The target is a GxxExxY protein from Opitutae, and the stretch used here may be only one domain of it: MDEAEIEKLIYKVIGAAMTVHSKIGYGLREKTYERALVVELQHLGIQYSQQSSYPVIYRDVKVDEYIPDLEVEDAVIVDTKTIENIGDYELGQMLTYLRFTQKTTGLIINFKHPSLQWRKVTLTPS

The binder is an 85-residue minibinder, which starts out as: QEIDEFLLEAVLEFLKKAREYKDDKEGMRRALRQFLYRLRKNGISLDELFQFVQETGRLDDDDRDIFAEIFEENREVFFEFFFRQ

Every pose and every ranking below comes from a structure prediction model; nobody has measured binding in the laboratory.

How does the starting design sit? It lays two helices, its third and fourth, against a target surface built mostly from helices, with a loop and W118 at one edge. From the binder's third helix, L46, D47 and F50 meet the target's Y11, and F50 also reaches M18 and W118. Q54 hydrogen-bonds to the backbone of W118. From the fourth helix, A68 touches M18, F71 rests on Y11 and G15, E72 hydrogen-bonds to T19, and F79 lies across K8, Y11 and K12. Just past that helix, F83 covers E7 and K8. Each round below changes the best design so far, called the parent.

What happens if F71, in the middle of the fourth helix, goes from F to N? The variant ranks worse, and the parent stays. F71 rests on the target's Y11 and G15, while the model finds no trustworthy placement for N71. A likely reason is that asparagine is smaller and polar, so it offers little to a greasy contact.

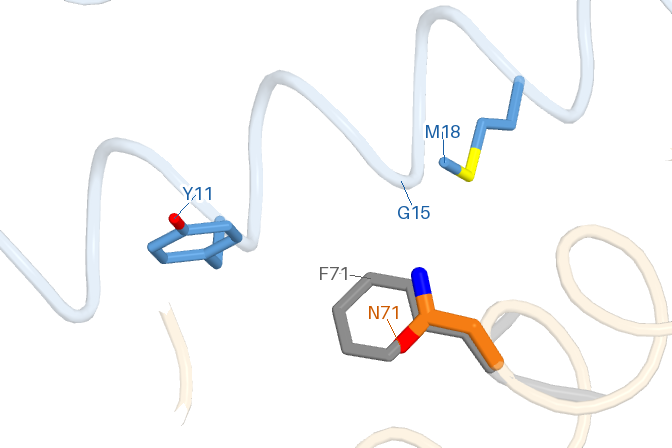
Close-up of F71N laid onto the earlier pose, with the old side chain gray, the new one orange, and the target's Y11, G15 and M18 blue. Each close-up shows one of several predicted models, with close polar atoms joined by dashes; a bond that most other predictions lack is treated as absent in the text.

And F50, on the third helix, changed from F to L? Predicted binding is reduced, so F50 remains. The phenylalanine touches the target's Y11, M18 and W118; the leucine version has no dependable pose to compare. Leucine is still hydrophobic but has no aromatic ring, which may weaken the contact in this parent.

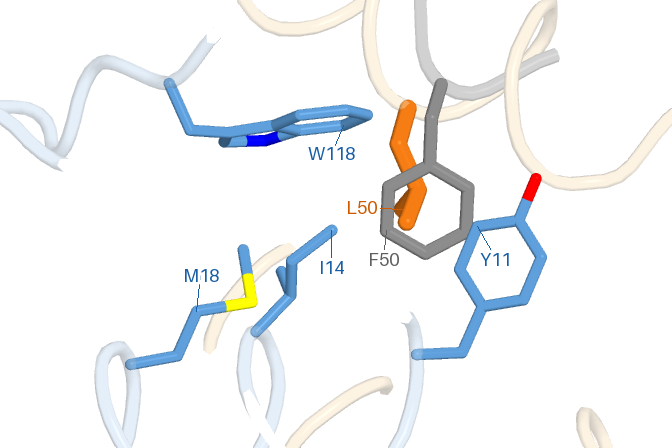
Close-up of F50L with the target's Y11, I14, M18 and W118.

Does the same position do any better with I? F50I also ranks worse, and the parent is kept. The contacts at stake are again Y11, M18 and W118 on the target, and again the new pose is too uncertain to read. Isoleucine, too, gives up the aromatic ring, a plausible cost here.

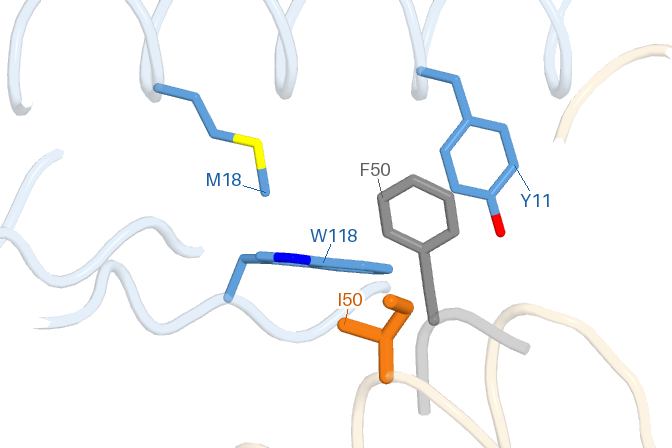
Close-up of F50I with the target's Y11, M18 and W118.

Now the fourth helix again: what if E72 becomes N? This one ranks better and becomes the new parent. E72 hydrogen-bonds to the target's T19 but sits near E40, another negative charge. N72 keeps the T19 bond, adds one to the backbone of G15, and touches G15 and L44. Removing the like charge while keeping a polar group probably helps. Elsewhere, the binder's D47 loses its salt bridge with K120, and F83 now reaches Y11.

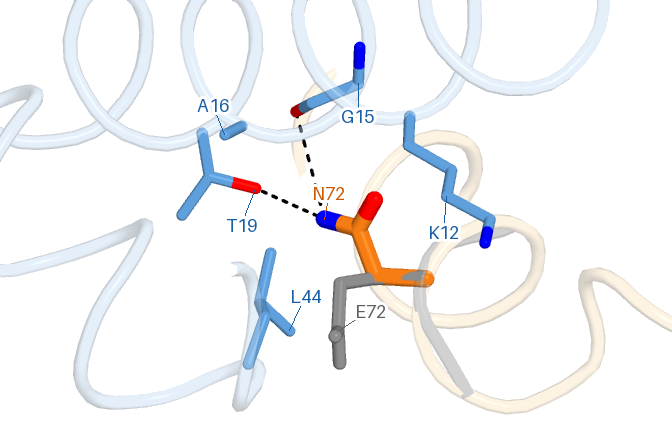
Close-up of E72N with the target's K12, G15, A16, T19 and L44.

With N72 in place, what does changing F79 to Y do, near the end of the fourth helix? The variant ranks worse, and F79 stays. The parent's ring lies against the target's K8, Y11 and K12; Y79 instead hydrogen-bonds to the backbone of K8, and those packing contacts disappear. The new bond apparently doesn't repay the lost packing. Contacts from the binder's Q51 to W118 and from D65 to S22 and K23 go as well.

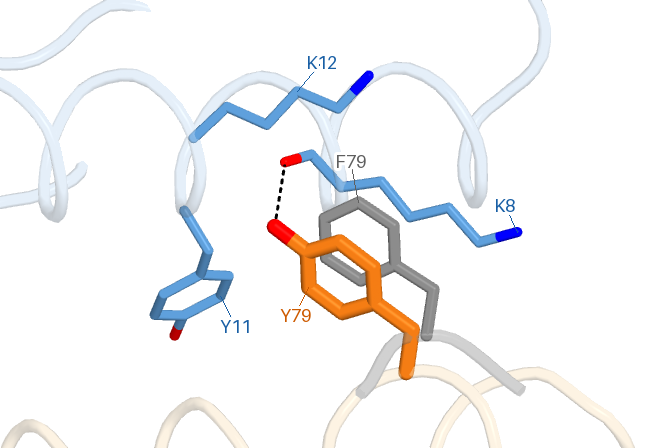
Close-up of F79Y with the target's K8, Y11 and K12.

What if two changes arrive together, V53W on the third helix and F79E on the fourth? The pair ranks far worse and is dropped. V53 makes only slight contact with the target's M18, whereas F79 covers K8, Y11 and K12. Glutamate might be expected to suit two lysines, but it can't replace a ring's hydrophobic surface, which may be part of the problem. Neither new side chain has a reliable pose, and the round can't divide the blame.

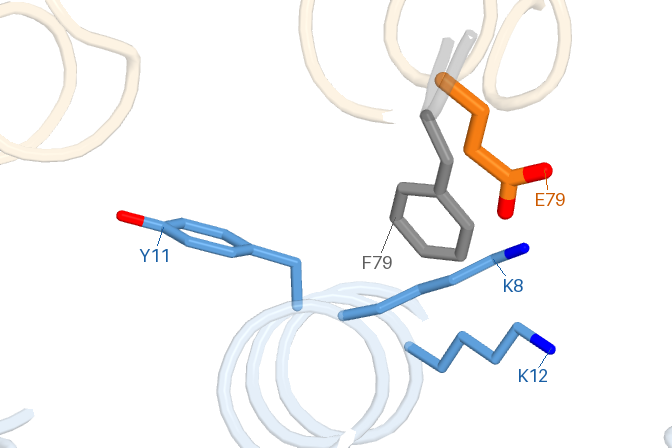
Close-up of F79E with the target's K8, Y11 and K12.

How does the parent respond to D47I on the third helix combined with F71L on the fourth? Predicted binding is reduced by a large margin, so both original residues stay. D47 hydrogen-bonds to the target's Y11 through both its backbone and its side chain, and F71 packs against Y11 and G15. Isoleucine's side chain can't hydrogen-bond and leucine has no ring, so either change could hurt. With no clear pose, their shares remain unknown.

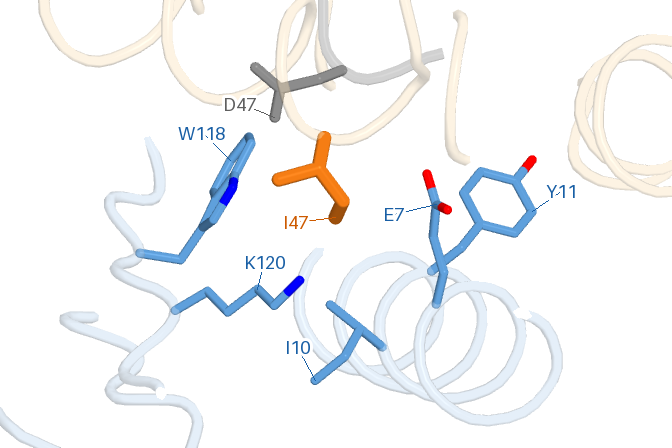
Close-up of D47I with the target's E7, I10, Y11, W118 and K120.

What about F79E paired with F83R, the latter in the loop after the fourth helix? This combination is computed to be strongly unfavorable, and the parent is unchanged. F79 covers the target's K8, Y11 and K12, while F83 covers E7, K8 and Y11. Two neighboring hydrophobic rings give way to charged groups, a probable loss of greasy surface. The model offers no firm new contacts, and the two effects can't be separated.

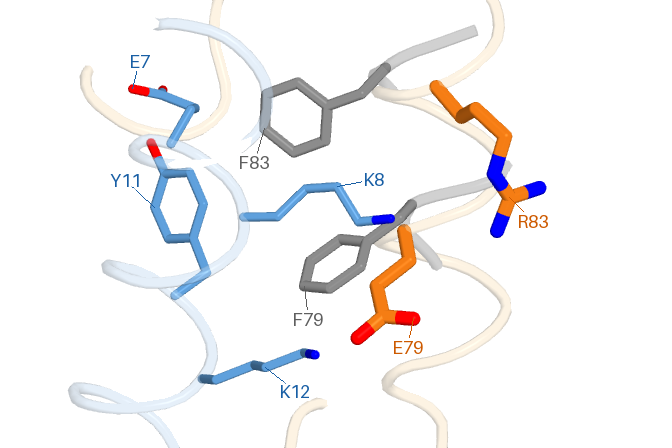
Close-up of F79E and F83R with the target's E7, K8, Y11 and K12.

Back to position 71: what if F becomes Y? The design ranks far better, and Y71 joins N72 in the new parent. The tyrosine still packs on the target's Y11 and G15, as the phenylalanine did, and its side chain now hydrogen-bonds to the backbone of Y11. Keeping the ring while adding a polar hydroxyl is the likely source of the gain. Nearby, D47 picks up a hydrogen bond to W118, though the binder's F67 lets go of M18.

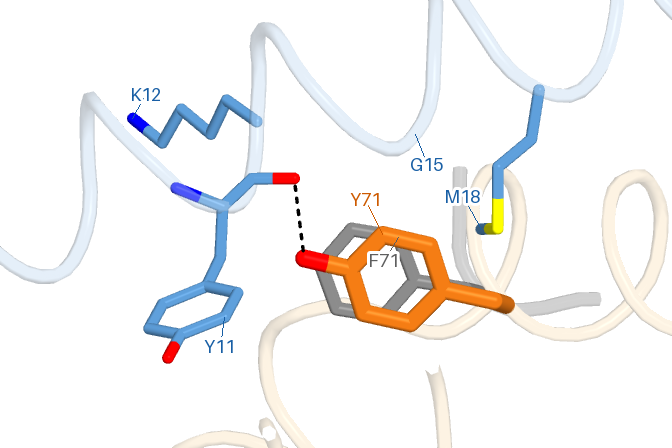
Close-up of F71Y with the target's Y11, K12, G15 and M18.

Could R64, earlier on the fourth helix, be exchanged for Y? The variant ranks far worse, and R64 stays. The arginine has only a light touch on the target's S22, while Y64 packs on M18, which looks like a gain by itself. Yet D47 loses its bond to W118, Q54 its contact with M18, and D65 its contact with S22. Perhaps the bulky ring disturbs its neighbors, but the contacts don't fully account for so large a drop.

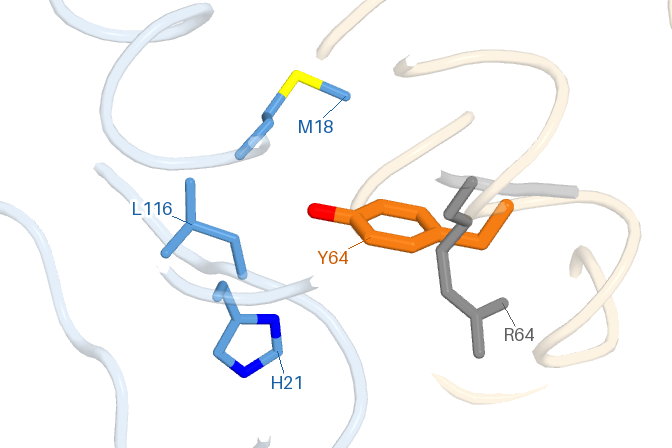
Close-up of R64Y with the target's M18, H21 and L116.

What do Q54M, at the end of the third helix, and A68I, on the fourth, do together? They rank better, and both are carried forward. Q54 touches the target's M18, L116 and W118 and hydrogen-bonds around S115 and L116; M54 gives up those bonds and W118 but packs on M18, H21 and L116. I68 keeps A68's contact with M18 and adds T19. More hydrophobic surface around M18 may explain the gain, though the pair doesn't show which change matters more.

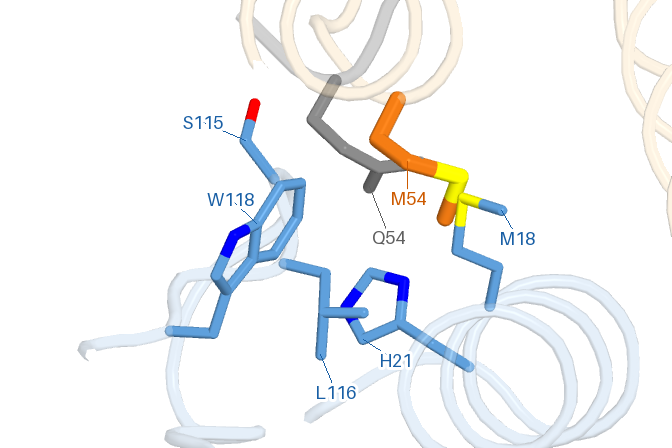
Close-up of Q54M with the target's M18, H21, S115, L116 and W118.

In this new parent, what if D47 becomes V? Predicted binding is reduced, so D47 is kept. The aspartate hydrogen-bonds to the target's Y11 and W118 and packs on Y11. Valine keeps only the packing, and its side chain can't form hydrogen bonds, which probably accounts for the loss.

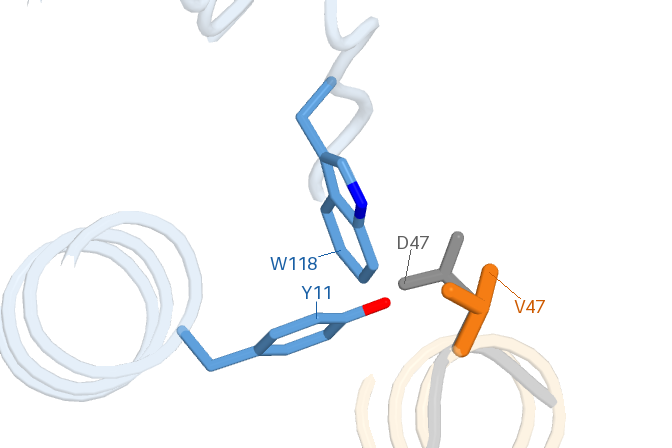
Close-up of D47V with the target's Y11 and W118.

Does F50L fare differently now that its surroundings have changed? Predicted binding is essentially unchanged this time, and the parent keeps F50. Both side chains contact the target's Y11, M18 and W118. Leucine seems large and greasy enough to fill the role here, unlike in the starting design, so the answer depends on the neighbors.

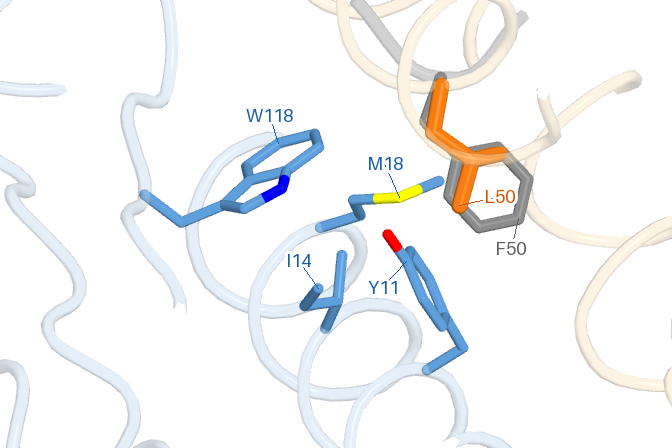
Close-up of F50L in the newer parent with the target's Y11, I14, M18 and W118.

And if F50 shrinks further, to V? The variant ranks worse, and F50 stays. V50 still touches Y11, M18 and W118 on the target, but the binder's Y71 no longer reaches M18. Valine's smaller side chain probably covers less surface, even with the same neighbors.

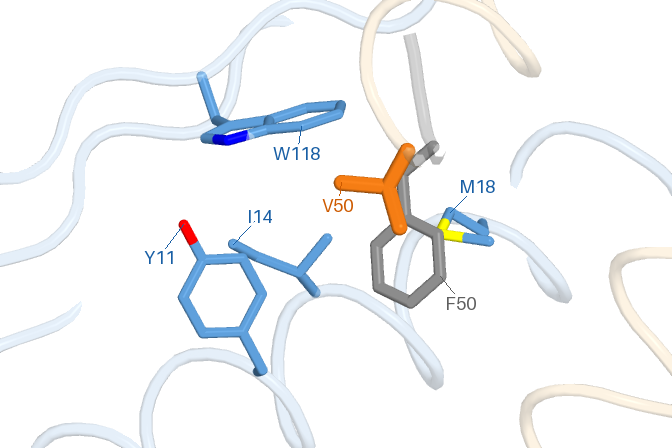
Close-up of F50V with the target's Y11, I14, M18 and W118.

What becomes of Y71 if it is changed to M? The result ranks far worse, and Y71 remains. The tyrosine hydrogen-bonds to the backbone of the target's Y11 and packs on G15 and M18; methionine keeps only M18. Being hydrophobic is evidently not enough, and the missing ring and hydroxyl are the likely reasons.

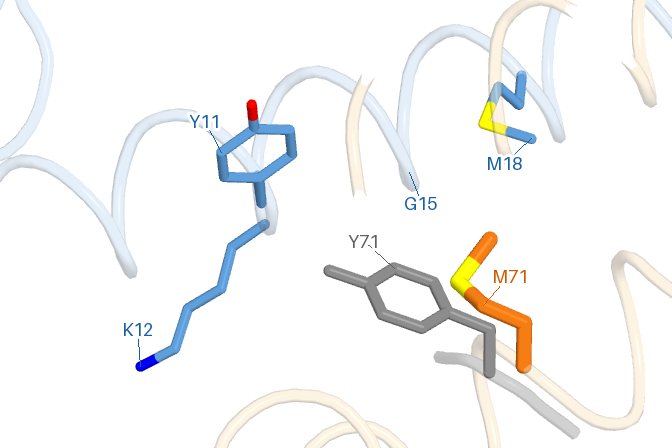
Close-up of Y71M with the target's Y11, K12, G15 and M18.

How do Q51V, on the third helix, and F83E, in the loop, behave as a pair? They rank far worse, and neither is kept. V51 still packs on the target's W118, as Q51 did. E83 forms a salt bridge with K8 but loses E7 and Y11, and D47 drops its bond to W118. A negative charge near E7 may be unwelcome, though the pair leaves each change's share open.

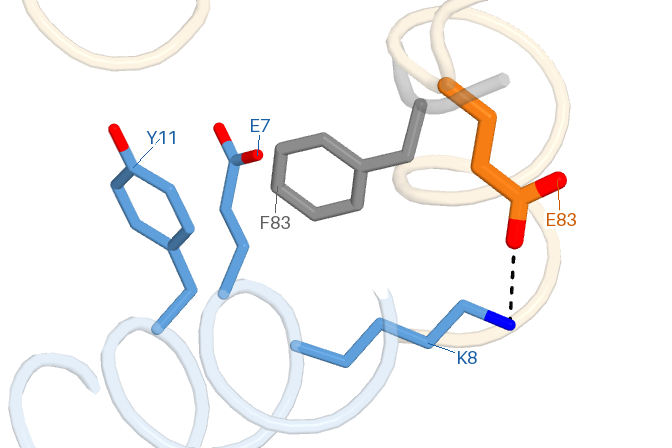
Close-up of F83E with the target's E7, K8 and Y11.

The best design therefore carries Q54M, A68I, F71Y and E72N, and it ranks far better than the start, with a confidently predicted interface: QEIDEFLLEAVLEFLKKAREYKDDKEGMRRALRQFLYRLRKNGISLDELFQFVMETGRLDDDDRDIFIEIYNENREVFFEFFFRQ

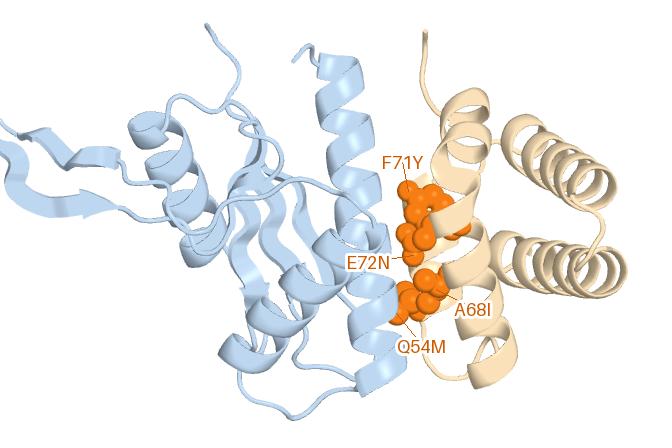
The whole final complex, with the target pale blue, the binder pale orange, and the side chains that differ from the start shown as orange spheres.

What, then, does this target want from a binder? The predictions favor a greasy, largely aromatic face over the target's Y11 and M18, with polar groups at chosen points. Position 71 carries the clearest lesson: tyrosine, with both ring and hydroxyl, outranks phenylalanine, while asparagine and methionine fall behind. Position 50 wants a large hydrophobic side chain; phenylalanine is the steady choice, leucine matches it only in the later parent, and valine is too small. Position 47 favors aspartate, which can hydrogen-bond to Y11 and W118. Position 72 prefers asparagine to glutamate, close to the target's E40.

Position 79 favors phenylalanine over tyrosine, and glutamate appears only in pairs that do badly. Phenylalanine at 83 also looks worth keeping, though its replacements were never tested alone. Methionine at 54 and isoleucine at 68 help as a pair. What to avoid: trading the rings near K8 and K12 for charge, putting a tyrosine at 64, and assuming that a new contact or salt bridge makes up for the packing it displaces.